Minibinder variants against the bacterial ribosome association toxin RatA

A phenylalanine ended the target chain of RatA, placing a large aromatic side chain on a loop beside a strand and a helix. A 64-residue minibinder was varied against this site. Every structure and binding effect here came from computation, and none from measurement.

Target sequence: MTEVHKTALVLHTAEQMFDLINDVARYPDFVPWCSKVEVKHDTADSIEATLYVSKAGLNYHFTTRNSKKRPVYMDMALVEGPFSAFSAVWTLTPLSDEACKVEFSMRFDFSGKLASFAMGKVFNSVATTMVDVFVQRADELYGSGF

Starting binder: MKKRIKRILRRARLMLRLIRKYAKPNDEVFYNGSLDGSTPPQYMPAKKADSILKKLIKKYEKKL

Co-folded model of the target and the binder:
Amino acid sequence: MTEVHKTALVLHTAEQMFDLINDVARYPDFVPWCSKVEVKHDTADSIEATLYVSKAGLNYHFTTRNSKKRPVYMDMALVEGPFSAFSAVWTLTPLSDEACKVEFSMRFDFSGKLASFAMGKVFNSVATTMVDVFVQRADELYGSGF
Amino acid sequence: MKKRIKRILRRARLMLRLIRKYAKPNDEVFYNGSLDGSTPPQYMPAKKADSILKKLIKKYEKKL
């Protein structure tokens, strides 16, 4: 079982950060490991999507159904994929009119022995850079527009 | 440019306040160097980010 916990204090609102995280269809534009996204349905409370990972010569995909409440959280549950265990949570806490705390927690194990070692290394890199990617994108979109 | 300097100072002071209020010294925080670009984006202990922000503030206060 691999666990990843990351936190950022950001000079962007919780609403801004949530909207970036929730716009999964745009991930291929700025998330280096994400080659494709297929959104299966998207409502106010839930989004189900298949994310395609392409990194370090490995390619795979997985489907999550995310329970969400704007701008507070997104709780990601596995629907289908090469994991024997998977869960992830984004939590956003307003800190001021222009700042929030962004927390990301993930737990996962891949199915199978040999493939799971290589895939686990790649996905650990994906998981530990998740917050970085969104904070940098927010700076591109919102930080230069003062 | 005074406008850019004032923006850097305001953002640096805000980030420093947030770190001091919401992070423990050994908590890892993401410092995104977008303030003036002198420190690249990276995770670091809140204590280190505090030090960097203090130096940045001193640097730019001299330029006003």

Residues of RatA are marked as the target's, and all others belong to the binder.

Trial 1 was M15Q+A23Y, and predicted binding improved over the start. In the loop after the first helix, A23 had only grazed target L9, whereas the larger Y23 packed against it. On the helix, Q15 kept methionine's contact with target L11. Elsewhere, R11 gained a salt bridge to target D139, and N32 traded its hydrogen bond to that aspartate for the target backbone. The ring plausibly filled empty space, though this trial did not separate the replacements. The variant became the current lead.

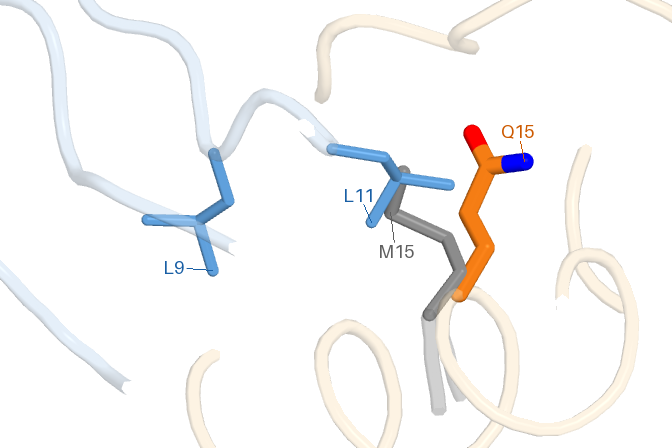
M15Q near target L9 and L11, with the old side chain gray, the new one orange and target residues blue. The close-ups each come from a single predicted structure, whose polar contacts are dashed; some don't hold up in repeat predictions, and the text doesn't count them.

With L18I+L35V, in trial 2, computed binding weakened sharply. L18 on the first helix had lain at the edge of target L9, L11 and A99, and loop residue L35 had rested on target S144. The variant could not be placed reliably on the target, so no contacts explained the loss.

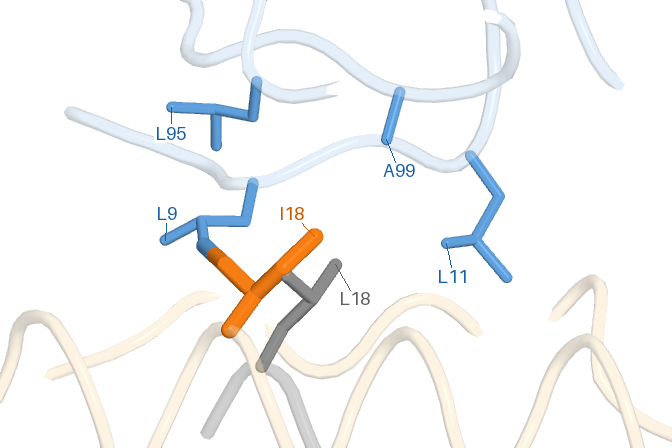
L18I with target L9, L11, L95 and A99.

After L14V+L18F, in trial 3, the modelled interface was less stable than the current lead's. F18 made fuller contact with target L11 and A99, but one helical turn away, V14 scarcely reached target L11 and E98, which L14 had covered. Shortening position 14 may have cost more than the ring returned.

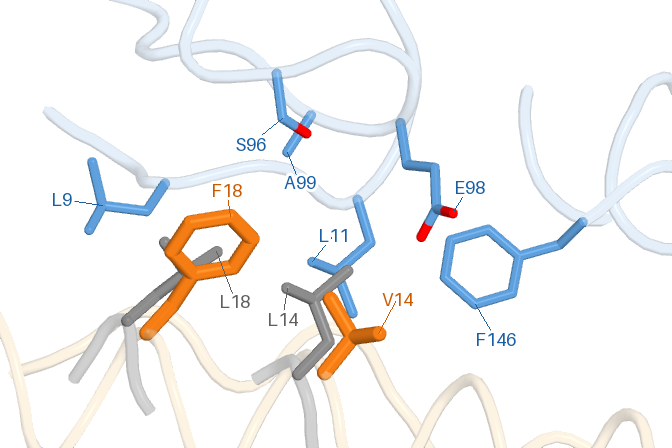
L14V and L18F among target L9, L11, E98 and A99.

What N32K+Y43N produced in trial 4 was far weaker predicted binding. Loop residue N32 had hydrogen-bonded to the backbone of target L9 and L11, and Y43 on the second strand to that of target T7. No dependable bound arrangement emerged, perhaps because these polar contacts had helped align the binder.

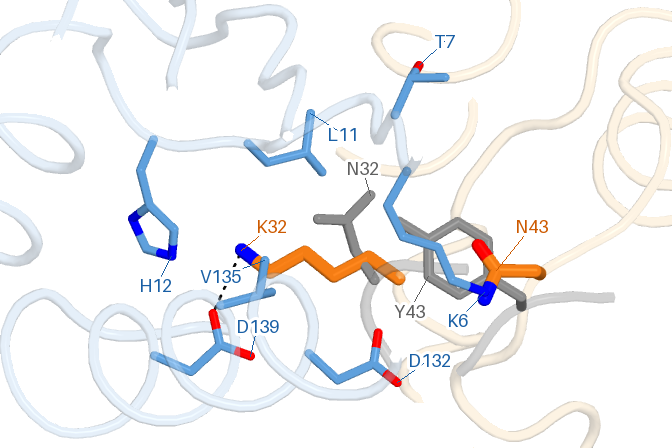
N32K and Y43N with target K6, T7, L11, D132 and D139.

With R11N+N32M in place, in trial 5, the binder was predicted to fall far short of the current lead. R11 on the first helix had paired with target D139 and hydrogen-bonded to the backbone of target S144, while the shorter N11 merely brushed target L11. M32 still lay against target V10 and L11 but could not supply asparagine's hydrogen bonds. Either polar loss could have contributed.

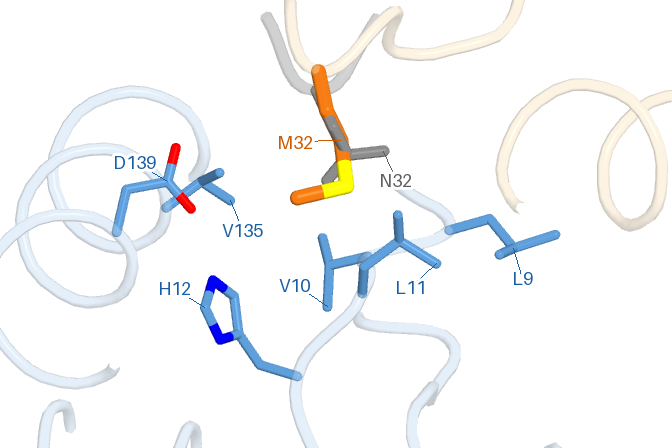
N32M beside target L9, V10 and L11.

In trial 6, N32K+L35P hindered computed binding. K32 gave up the backbone hydrogen bonds for a salt bridge with target D139, and P35 touched target F146 where leucine had touched target S144. The binder shifted, and R11 switched from target D139 to target E98. The new pairings apparently did not make up for the contacts displaced.

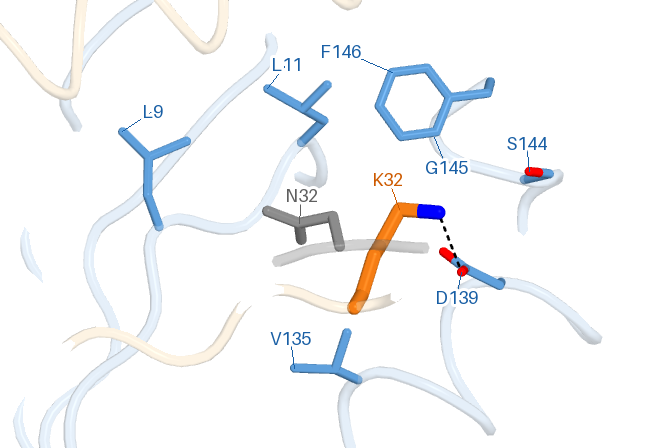
N32K with target V135, D139 and F146.

For the R7S+N32D variant of trial 7, predicted binding deteriorated. Position 7 on the first helix had no lasting target contact with either side chain. D32 lost asparagine's bonds to the target backbone and brought a negative charge close to target D139, a likely source of repulsion. The salt bridge from R11 to that aspartate also disappeared.

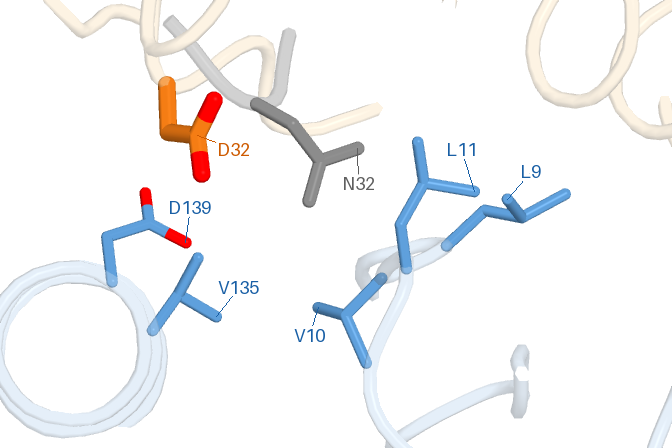
N32D near target L11, V135 and D139.

With F30M+N32V, in trial 8, modelled binding weakened. On the first strand, M30 retained phenylalanine's contacts with target A8, D132 and V135 and added target V131. V32, with no polar side-chain atoms, lost the backbone hydrogen bonds and only skimmed the target. That made position 32 the likelier cause, although it was not tested alone.

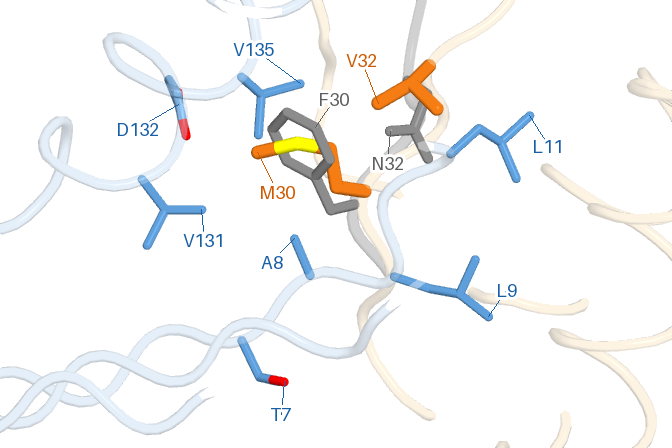
F30M and N32V with target A8, L9, L11, V131, D132 and V135.

The interface after I8Q+N32V, in trial 9, was predicted to be much less stable. Neither I8 nor Q8 on the first helix engaged the target consistently. V32 leaned on target L11 without hydrogen bonding, R11 lost target D139, and Y43 lost its bond to the backbone of target T7. The contacts did not clearly explain why the drop exceeded the previous one.

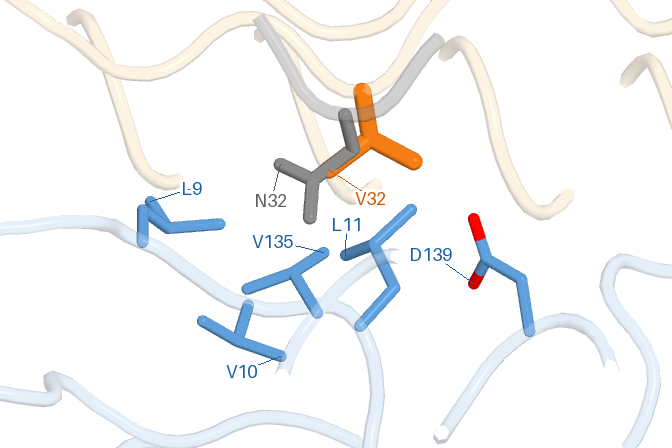
N32V beside target L9, V10 and L11.

In trial 10, Y22V+N32F produced far weaker computed binding. Near the end of the first helix, V22 kept target L95 but exchanged target L9 for target K101. F32 packed against target V10, L11 and V135, yet made none of asparagine's hydrogen bonds. Nonpolar contact seemed a poor substitute there, and M15Q+A23Y remained the current lead.

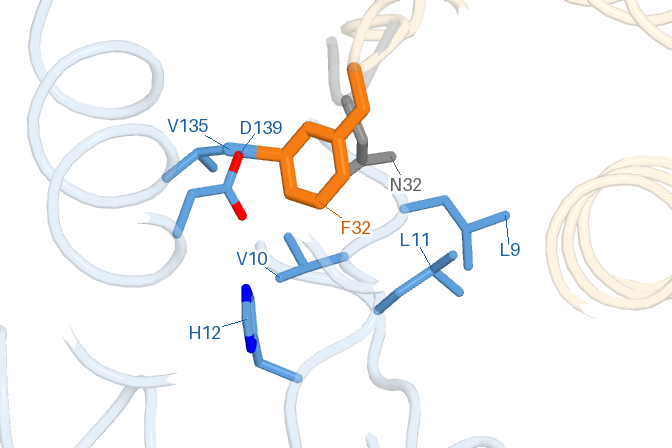
N32F with target V10, L11 and V135.

With F30Y in place, in trial 11, the binder was predicted to outperform the current lead. The ring stayed on target A8, D132 and V135, and its new hydroxyl hydrogen-bonded to target D132. A polar tip plausibly suited this partly acidic patch in this setting, even as N32 lost some of its hold on target V10 and L11. The replacement was carried forward.

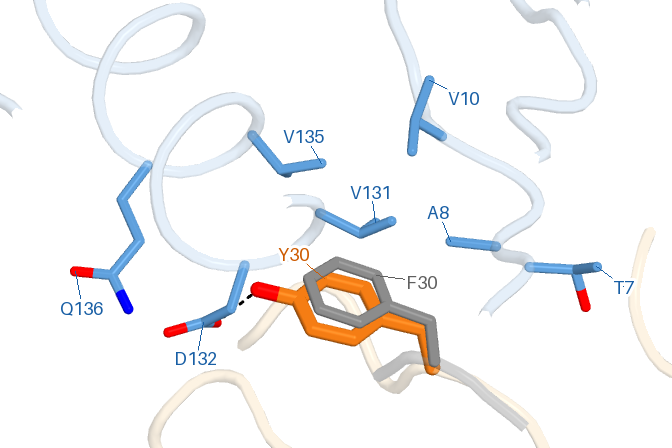
F30Y among target A8, D132, V135 and Q136.

In trial 12, A12L+I19L helped modelled binding. Both positions lay on the first helix and had lacked steady target contacts. L12 now reached target F146, as did I8, while L19 lightly touched target L9. R11 gained a salt bridge to target E98, though Y30 lost its bond to target D132. Better cover for the terminal phenylalanine was a reasonable explanation, and both replacements joined the current lead.

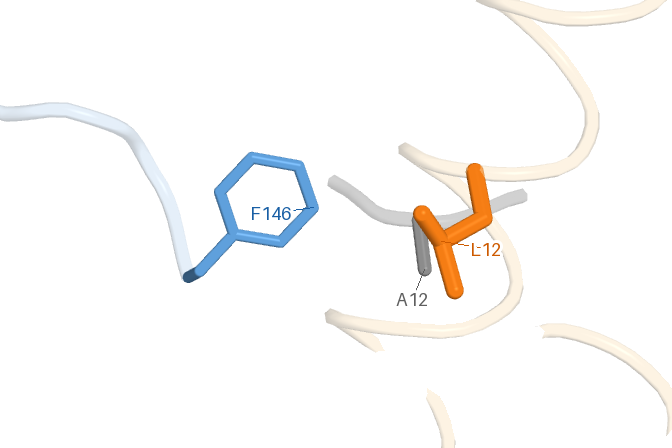
A12L beside target F146.

For the L35D+Y43F variant of trial 13, binding was expected to deteriorate. L35 had packed against target F146, but the charged D35 found no stable partner, and L12 also came off that ring. F43 stayed on target K6 but lacked the hydroxyl that had bonded to target D132. Both losses may have mattered, and Y30 regaining its bond to that aspartate did not offset them.

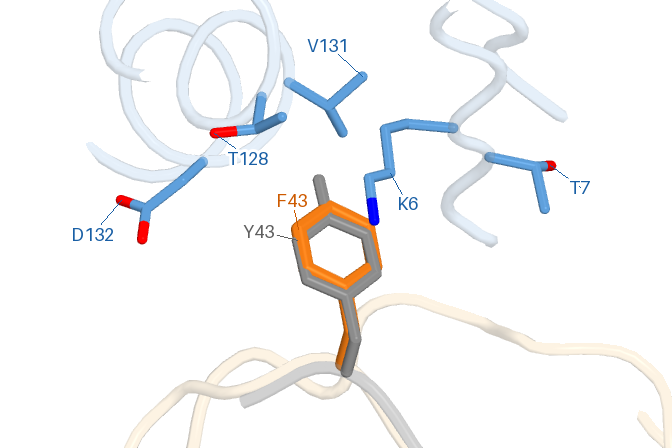
Y43F with target K6, V131 and D132.

With Y23A, in trial 14, predicted binding weakened greatly. In the current lead, Y23 lay against target T7 and K101 and hydrogen-bonded to target T7 and the backbone of target A8 and L9. Alanine offered neither ring nor hydroxyl, and the binder's placement became uncertain. This lone replacement suggested that Y23 was an anchor.

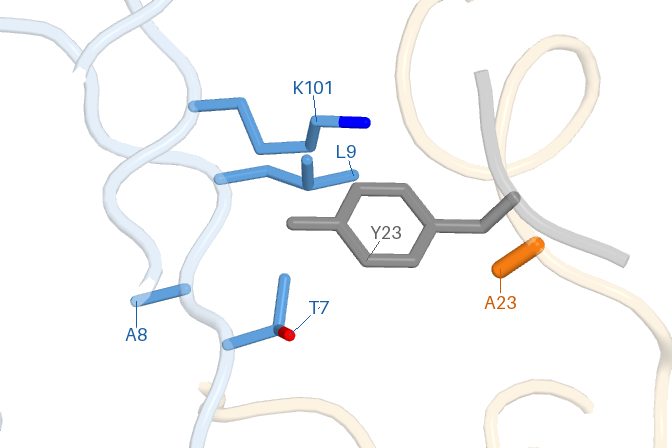
Y23A with target T7, A8, L9 and K101.

After Q15Y+L35P, in trial 15, the computed interface was more stable. Q15 had contacted only target L11, whereas Y15 spanned target L9, L11 and F146. P35 preserved leucine's contact with target F146, and R7 gained a hydrogen bond to that residue's backbone. The broad ring probably suited this nonpolar surface, although proline may also have helped by stiffening the loop. Both replacements were kept.

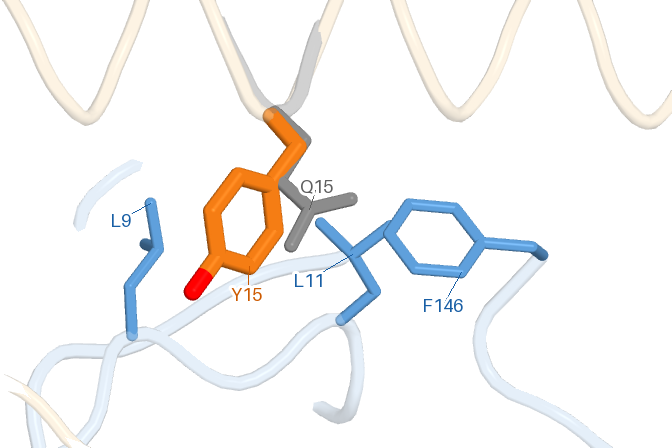
Q15Y among target L9, L11 and F146.

With Y30F+S51K in place, in trial 16, the binder roughly matched the current lead in predicted binding. F30 lost a hydrogen bond to target Q136 but kept the ring's packing and the backbone pairing with target T7. Position 51 on the second helix stayed out of the interface. The hydroxyl seemed to matter less here than in trial 11, unless K51 masked its loss. The current lead was unchanged.

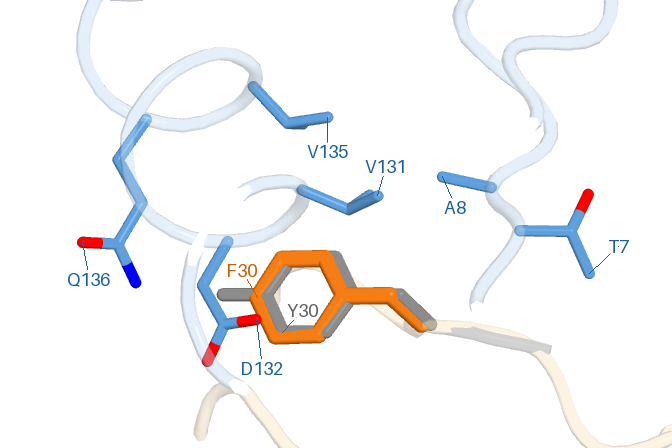
Y30F with target T7, A8, D132, V135 and Q136.

What R11V+L19T produced in trial 17 was much weaker modelled binding. R11 had formed a salt bridge with target E98 and hydrogen bonds to the backbone of target L11 and G145, while V11 retained only contact with target F146. The smaller, more polar T19 nearly lost target L9, on which L19 had rested. Y15 also left target F146. Losing arginine's reach and charge was plausibly much of the cost.

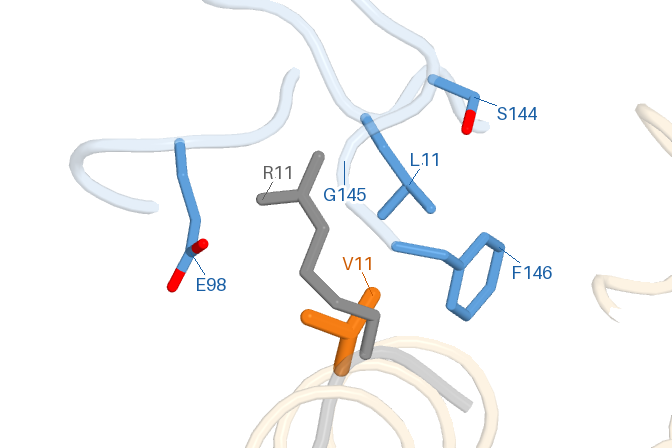
R11V with target L11, E98, G145 and F146.

The best design overall was that of trial 15. It carried A12L+M15Y+I19L+A23Y+F30Y+L35P relative to the start and was predicted to bind far better.

Final binder: MKKRIKRILRRLRLYLRLLRKYYKPNDEVYYNGSPDGSTPPQYMPAKKADSILKKLIKKYEKKL

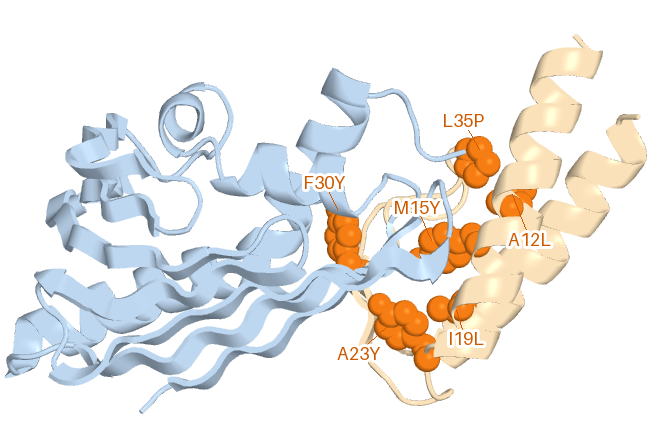
The final complex, with the target pale blue, the binder pale orange and the side chains that differ from the start as orange spheres.

The predictions favored a binder that covered target L9, L11 and F146 with large nonpolar or aromatic side chains, here L12, L14, Y15, L18 and L19, with P35 alongside. These were all changed in pairs, so their individual shares stayed uncertain. The clearest single preference was for tyrosine at position 23, which both packed and hydrogen-bonded along the target strand. Position 30 favored an aromatic ring over target A8 and V135, with a hydroxyl whose benefit seemed to depend on context.

Around that core, the predictions favored arginine at 11, reaching a target acid and the target backbone, a small neutral amide at 32, and tyrosine at 43 near target K6 and D132. Every variant that replaced N32, whether with a charged or a nonpolar residue, fared worse, though each carried a second replacement. They also argued against shortening positions 11, 14, 22 or 23, and against placing an acid at 32 beside target D139 or at 35 beside target F146.